Client: This site mixes acidic and basic side chains with exposed hydrocarbon on a mostly helical surface, so a binder has to cover greasy patches without stranding the charges beside them. The target is a type II toxin-antitoxin system RelE/ParE family toxin from Segatella copri, and the design is an 86-residue minibinder.

Target sequence: MEIKITWSTLAKQQLKDIGQYVADNFGERTANKSLERIVKKVNSLYVFPESGSFDKKYSTDSYTVRHLTIHPNVVYYIQFANQITIMAVAHEKQSPQTVSSMITRFIEHHTK

Starting design: SKEERAFGYVIVFILILGNPNPDMKTLLEIYYSSDSFEEAVKRLKENKGKVLRVLEELLKNKEKSFLTEKELKETVEIVKKVVESN

A model of the two together, with the target as the first chain:
Amino acid sequence: MEIKITWSTLAKQQLKDIGQYVADNFGERTANKSLERIVKKVNSLYVFPESGSFDKKYSTDSYTVRHLTIHPNVVYYIQFANQITIMAVAHEKQSPQTVSSMITRFIEHHTK
Amino acid sequence: SKEERAFGYVIVFILILGNPNPDMKTLLEIYYSSDSFEEAVKRLKENKGKVLRVLEELLKNKEKSFLTEKELKETVEIVKKVVESN
């Protein structure tokens, strides 16, 4: 079956926030490059859906949670069979509690 | 510049949509193969019809955008003005 990728509302907002932050501090060209690199890395999941690092603490028998690193950002995604959802695009220095909150809120919202 | 930002947002949205049509592939090629934004603008103007068709397609897919409807319309208008200017 073909891999399908969707982006959560949070992940879309985080992309926009990253673009704005980088543009304000490093210029428009750098911001565009930053966003395109993140999206291109996510798009590699169409070919290599299990290439991200496994996140055992959020994964269950029903779905897997993994992350991809594109410094300074980390993309967290969840996979149900052929369906991948990009849950969040975080900064690598964000606290484990902040990351946990983003992941668990998505899972709670979408498993009931 | 706001124009370069807007063109970059168009490219990012094309990437998010995936499976680009031939017109979208032309914009991707312009973005990745141009050495400067000034060169990209010249090539966008040379491909005005394709650009305008892509911009309309992006508006039809607004629900898949990372931008709000207002921001998407603003982005589209900026790029449209770039290719329509002399």

How are the variants judged?

Consultant: Each step makes one or more replacements in the incumbent, the best design so far, and is compared with it. Every structure and every effect on binding is a computed prediction, not a measurement.

Client: What does Arg5→Met do in the binder's first helix?

Consultant: It comes out about level in the prediction, so the start remains the incumbent. Arginine hydrogen-bonds to target Gln20 and forms a salt bridge with Glu28. Methionine gives up those bonds but lies against target Ala23, Glu28 and Ala31, so nonpolar contact may make up the difference.

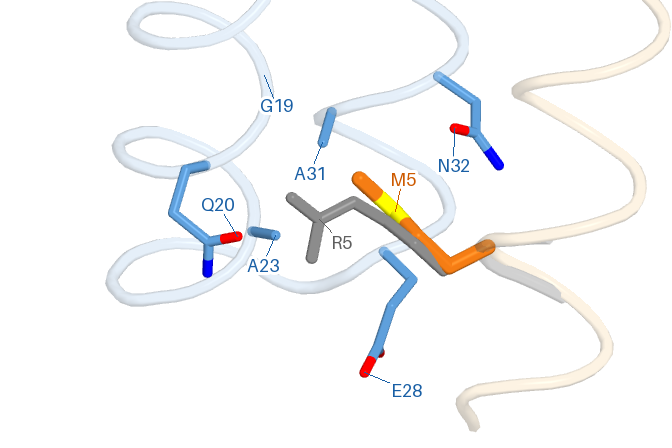
Arg5→Met near target Gln20, Ala23 and Glu28, with the old side chain gray, the new one orange and target residues blue. Throughout, dashed lines are the polar contacts of just the one model drawn; some don't hold up in repeat predictions, and the text doesn't count them.

Client: What about Gly8→Asp with Leu15→Gln, in the same helix?

Consultant: The pair comes out far behind. In the incumbent, Gly8 grazes target Asn32, and binder Leu15 rests on target Glu36 and Val39. The variant cannot be placed reliably, so its contacts are unknown. Added charge or lost hydrophobic surface could be responsible.

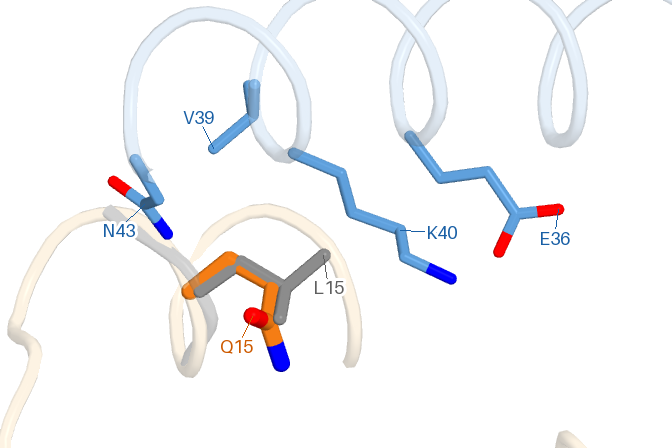
Leu15→Gln laid onto the earlier design's pose, near target Glu36, Val39, Lys40 and Asn43.

Client: And Glu71→Tyr, in the fourth helix?

Consultant: The prediction puts it far behind. Glutamate forms a salt bridge with target Lys16. Tyrosine still touches that lysine but is neutral, which suggests that contact alone cannot substitute for the charge.

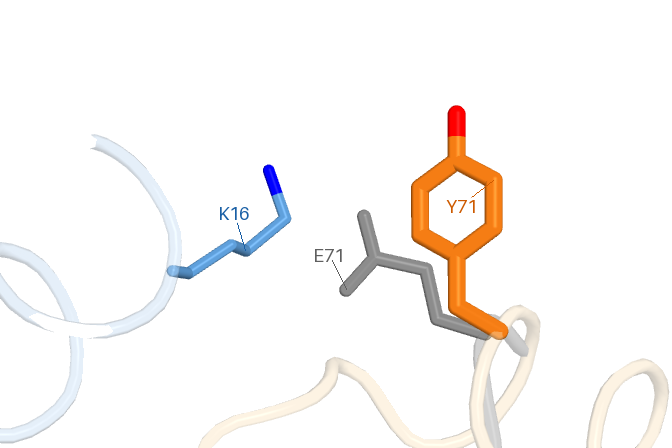
Glu71→Tyr beside target Lys16.

Client: How does Arg5→Ala with Leu15→Tyr fare?

Consultant: It falls far behind. Alanine loses the bonds to target Gln20 and Glu28. Tyrosine keeps leucine's contacts, reaches target Lys40 and hydrogen-bonds to Glu36, but binder Glu4 and Tyr9 lose contacts elsewhere. The cost cannot be assigned to either replacement alone.

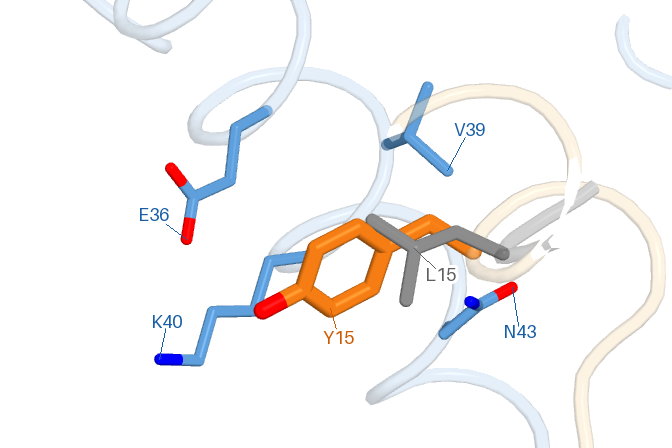
Leu15→Tyr among target Glu36, Val39, Lys40 and Asn43.

Client: What happens with Phe66→Thr, in the loop before the fourth helix?

Consultant: That comes out far behind in the prediction. The ring lies across target Lys12, Leu15 and Lys16, whereas threonine misses Lys16, and some first-helix contacts also disappear. Lysine stems are hydrocarbon, so with the leucine they probably form a shelf that suits a broad nonpolar side chain.

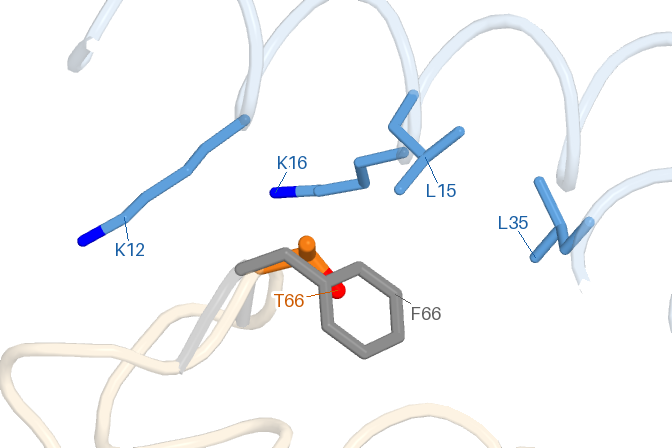
Phe66→Thr near target Lys12, Leu15, Lys16 and Leu35.

Client: And Tyr32→His, in the second helix?

Consultant: This step comes out ahead and becomes the incumbent. Tyrosine leans on target Glu36 and Lys40 but hydrogen-bonds only to Glu36, while histidine bonds to both. A compact ring that can donate and accept hydrogen bonds plausibly suits these opposite charges. Neighboring binder Tyr31 also gains contact with target Asn32.

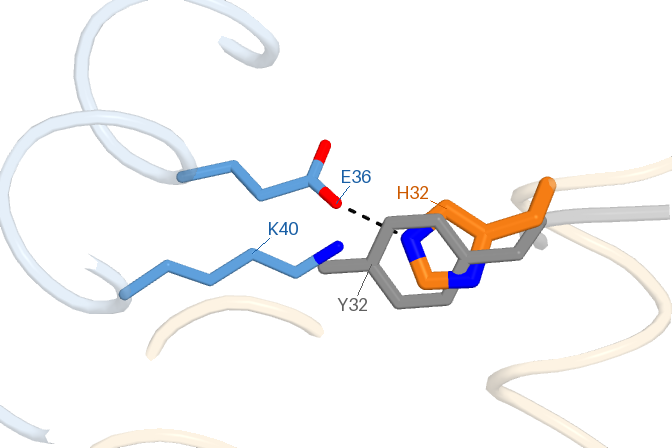
Tyr32→His beside target Glu36 and Lys40.

Client: With His32 in place, what about Leu15→Ser and Phe66→Gly?

Consultant: Together they land far behind, with no dependable arrangement of the complex. They remove both the leucine covering target Val39 and the ring spanning target Lys12, Leu15 and Lys16. Losing nonpolar surface at both places is a likely cause.

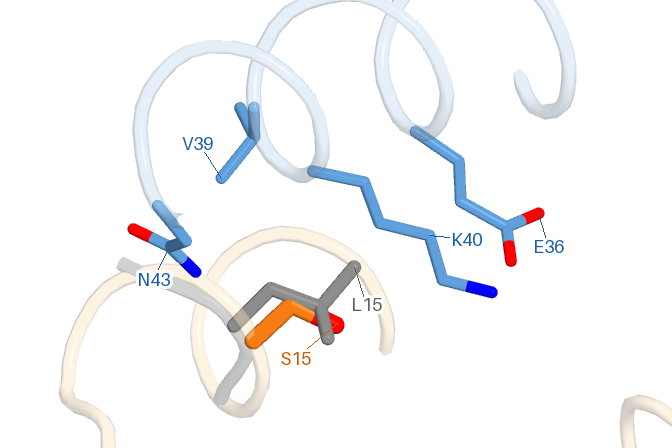
Leu15→Ser laid onto the earlier design's pose, near target Glu36, Val39, Lys40 and Asn43.

Client: How about Arg5→Lys with His32→Phe?

Consultant: The prediction places this far behind. Lysine stays against target Glu28 but loses the hydrogen bond to Gln20. Phenylalanine touches target Glu36 and Lys40, yet its ring cannot make histidine's hydrogen bonds. Either loss could matter.

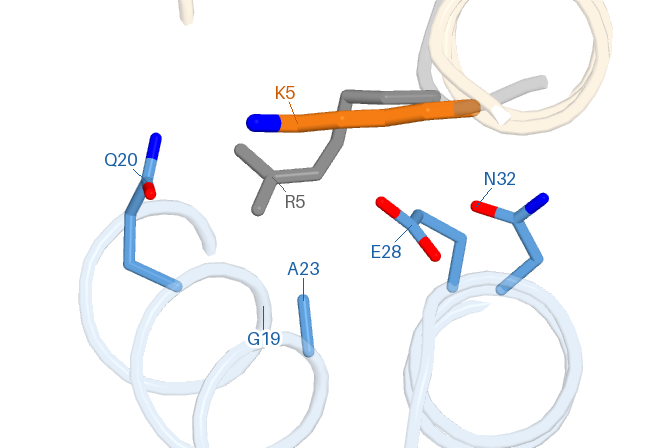
Arg5→Lys near target Gln20, Ala23 and Glu28.

Client: What does Glu71→Asn do?

Consultant: It comes out far behind. The salt bridge to target Lys16 disappears, and the shorter, neutral asparagine hardly reaches that residue. Taken with the tyrosine result, this points to a need for negative charge here.

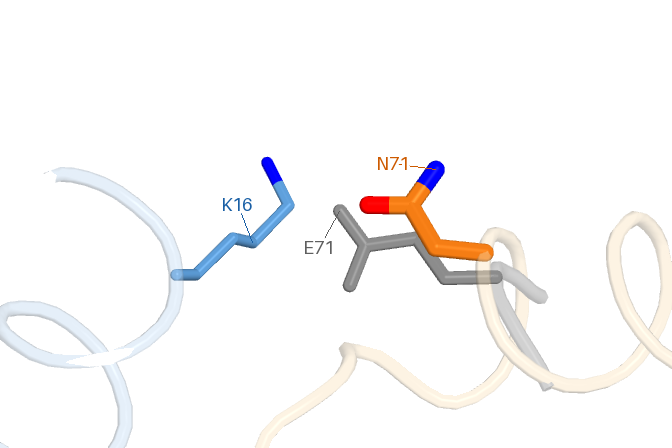
Glu71→Asn beside target Lys16.

Client: And the binder's Leu15→Ala on its own?

Consultant: It finishes roughly level, and the incumbent keeps leucine. Alanine lets go of target Glu36 and Lys40 but retains contact with Val39 and the backbone hydrogen bond to Asn43. Binder Ile11 also comes against target Glu36. A small nonpolar residue therefore seems sufficient.

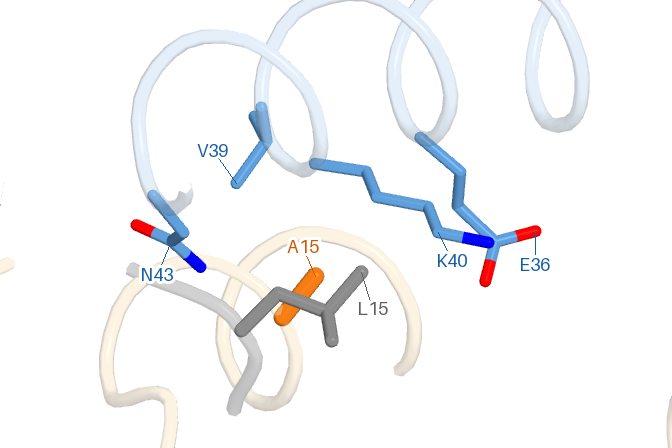
Leu15→Ala among target Glu36, Val39, Lys40 and Asn43.

Client: What about Met24→Glu with His32→Tyr, both in the second helix?

Consultant: That pair comes out behind. Binder position 24 has no lasting target contact in either form. Tyrosine here hydrogen-bonds to both target Glu36 and Lys40, as histidine does, so those bonds alone cannot explain histidine's earlier advantage. Tyrosine's bulk or an indirect effect of Glu24 may contribute.

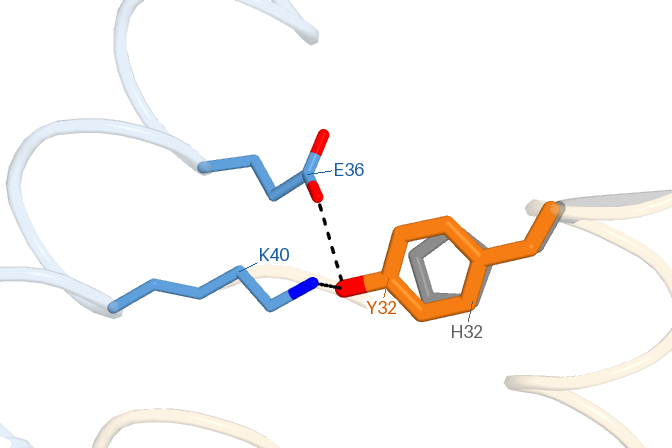
His32→Tyr beside target Glu36 and Lys40.

Client: How does Ser1→Asp fare, at the binder's amino terminus?

Consultant: It trails the incumbent in the prediction. Serine only brushes target Glu28, while aspartate puts a negative charge close to that acid. Repulsion is the likely explanation.

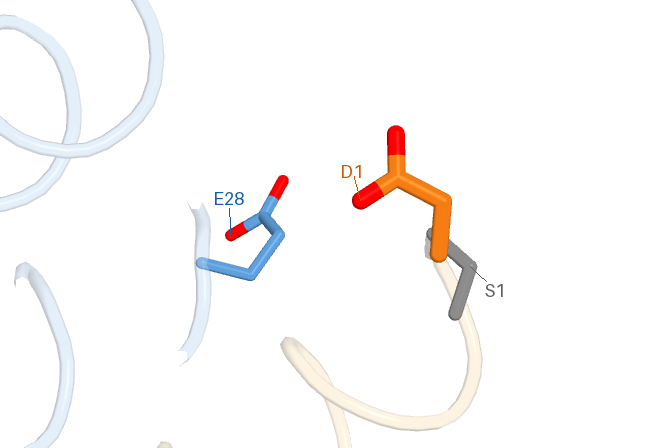
Ser1→Asp beside target Glu28.

Client: And Arg5→Ala with Glu63→Val, the latter in the third helix?

Consultant: They come out far behind. Alanine loses the hydrogen bond to target Gln20 and most contact with Glu28. Val63 makes a backbone hydrogen bond to target Lys12, which the incumbent's glutamate scarcely meets. Shortening position 5 is the more visible loss, though this step does not isolate it.

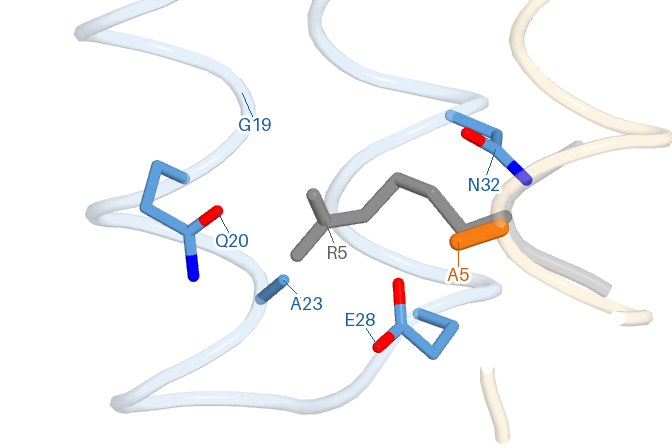
Arg5→Ala near target Gln20, Ala23 and Glu28.

Client: What happens with Thr68→Glu in the loop, together with Glu71→Tyr?

Consultant: The variant ends up far behind. Glu68 forms a salt bridge with target Lys16, which threonine only skims, while Tyr71 loses the original bridge. Apparently an acid at 68 cannot stand in for the one at 71, at least in this combination.

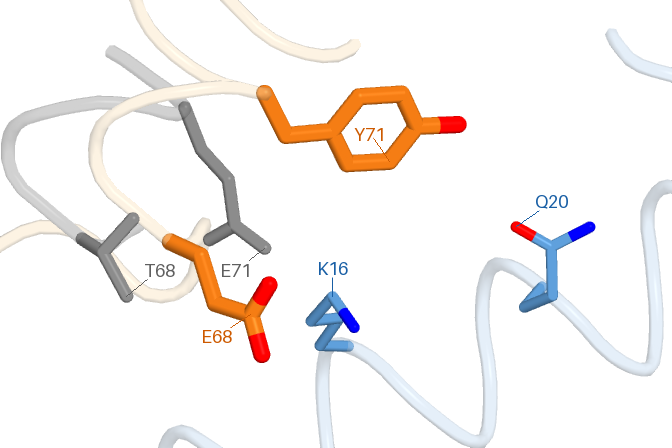
Glu71→Tyr and Thr68→Glu near target Lys16 and Gln20.

Client: What about Glu4→Lys with Gly8→Tyr, in the first helix?

Consultant: This comes out behind in the prediction. Where glycine offers almost nothing, tyrosine hydrogen-bonds to target Glu28 and settles against Ala31 and Asn32. However, Lys4 loses glutamate's contacts with target Glu28, Arg29 and Asn32. A positive charge may be unwelcome near that arginine, or the new ring may shift the helix.

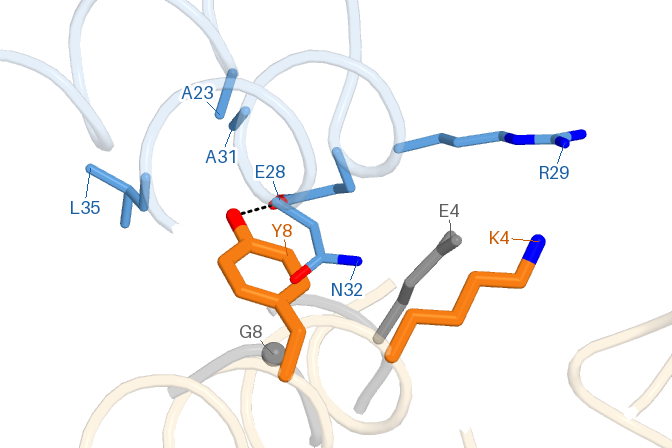
Gly8→Tyr and Glu4→Lys near target Glu28, Arg29, Ala31 and Asn32.

Client: And His32→Asp with Asn61→His, in the second and third helices?

Consultant: The pair comes out ahead, and both replacements enter the incumbent. Aspartate trades histidine's hydrogen bonds for a salt bridge with target Lys40, although it also sits near the like charge of Glu36. The attraction may outweigh the repulsion. Binder position 61 has no steady target contact before or after, but its contribution cannot be excluded.

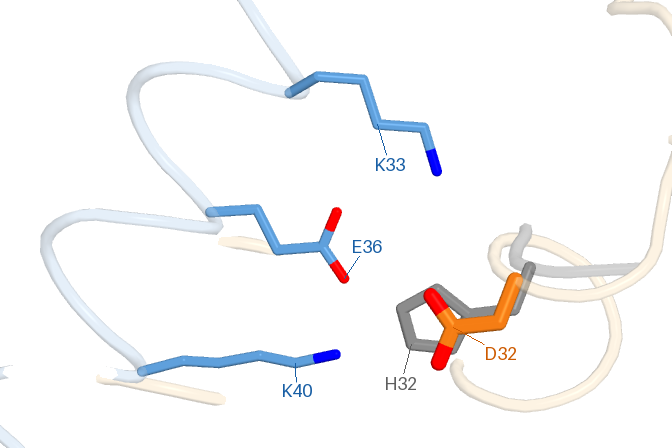
His32→Asp near target Lys33, Glu36 and Lys40.

Client: From that incumbent, how do Arg5→Lys and Ile16→Tyr fare?

Consultant: They fall far behind. Lysine keeps the hydrogen bond to target Gln20 but loses the salt bridge with Glu28. Tyrosine preserves isoleucine's contacts with target Trp7 and Val39, adding a hydrogen bond to Trp7 and a backbone one to Asn43. Meanwhile binder Glu4, Glu63 and Phe66 lose contacts, so local gains may come at the expense of the overall fit.

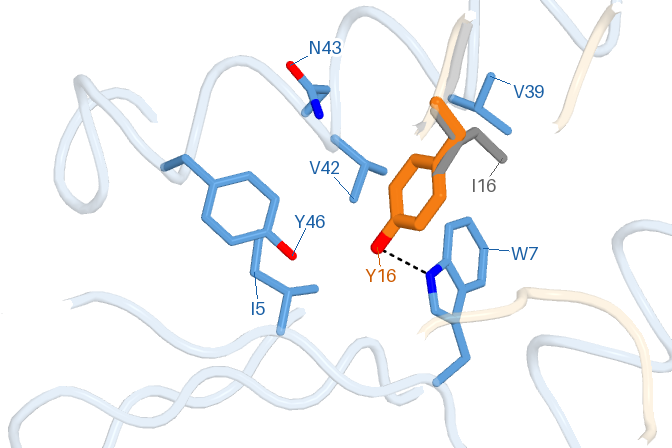
Ile16→Tyr near target Trp7, Val39 and Asn43, with the old binder laid onto the new pose.

Client: What about Phe7→Val in the first helix with Leu67→Gln in the loop?

Consultant: The prediction puts this ahead, and both are carried forward. Neither residue at binder position 7 holds a target contact, and position 67 only grazes target Lys16 either way. Binder Phe66 now reaches target Leu35, while binder Tyr31 leaves target Lys33. A subtle repositioning is possible, but the direct contacts do not explain the gain.

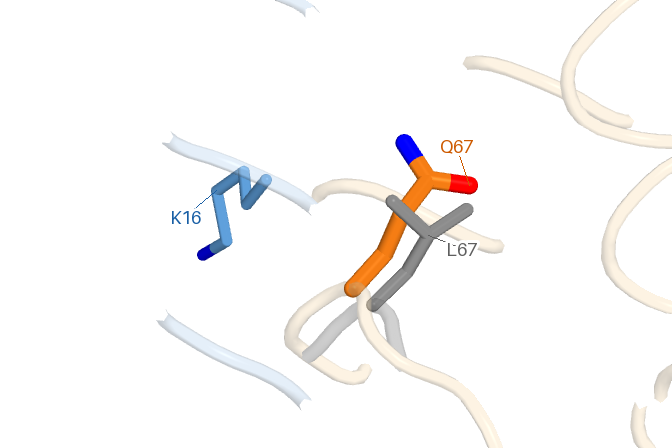
Leu67→Gln beside target Lys16.

Client: And Val12→Arg with Ile78→Glu, in the first and fourth helices?

Consultant: That comes out far behind. Arginine keeps valine's contact with target Leu35 and hydrogen-bonds to Asn32, but binder Tyr9 and Phe66 both lose touch with that leucine. Position 78 has no stable target contact in either form. Arginine may crowd the nonpolar cluster, or glutamate may unsettle the binder's own fold.

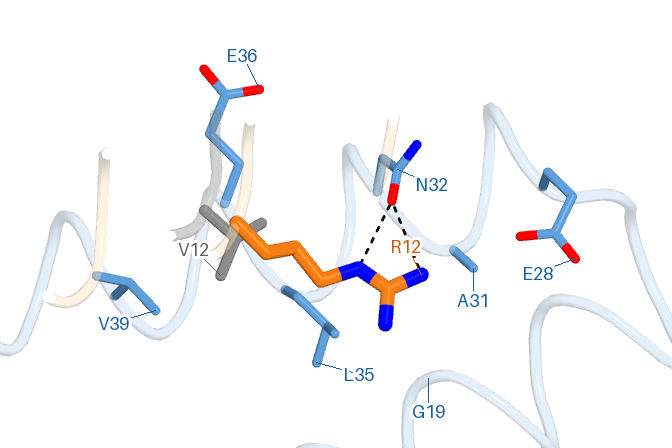
Val12→Arg near target Asn32, Leu35 and Val39.

Client: Which design is best overall?

Consultant: The incumbent carrying Phe7→Val, Tyr32→Asp, Asn61→His and Leu67→Gln relative to the start. It comes out far ahead of the starting design in the prediction, and its interface is modelled with confidence.

Final design: SKEERAVGYVIVFILILGNPNPDMKTLLEIYDSSDSFEEAVKRLKENKGKVLRVLEELLKHKEKSFQTEKELKETVEIVKKVVESN

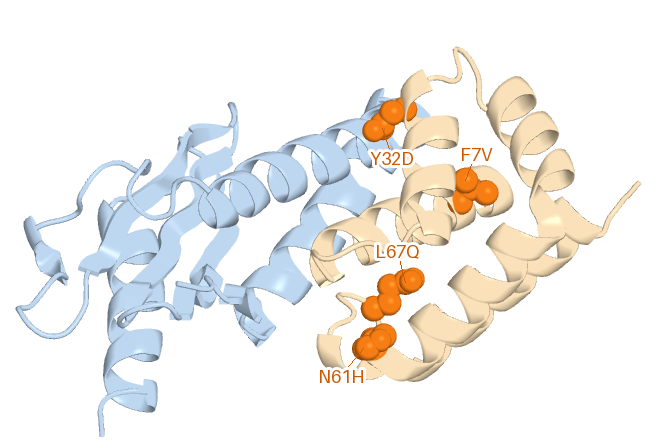
The final complex, with the target pale blue, the binder pale orange and side chains that differ from the start as orange spheres.

Client: So what does this target want from a binder?

Consultant: The predictions favor a nonpolar center bordered by matched charges. Binder Tyr9, Val12 and Phe66 gather around target Leu35, while binder Leu15 and Ile16 cover target Val39, with Ile16 also reaching target Trp7. Single replacements give the clearest support for a large hydrophobic side chain at 66, across target Lys12, Leu15 and Lys16, and for an acid at 71, paired with target Lys16. Binder position 15 accepts leucine or alanine.

At binder position 32, a compact polar residue facing target Lys40 is favored: histidine, or aspartate in the company of His61. Position 5 accommodates arginine or methionine, both long enough to lie along target Glu28. Alanine and lysine there appear only in pairs that fall behind, so the case against them is less certain.

The predictions argue against neutralizing Glu71, shrinking Phe66 or placing an acid at position 1 beside target Glu28. More tentatively, since the evidence comes from paired replacements, they disfavor polar or bulky newcomers at binder positions 8, 12, 15 and 16, even when these add hydrogen bonds.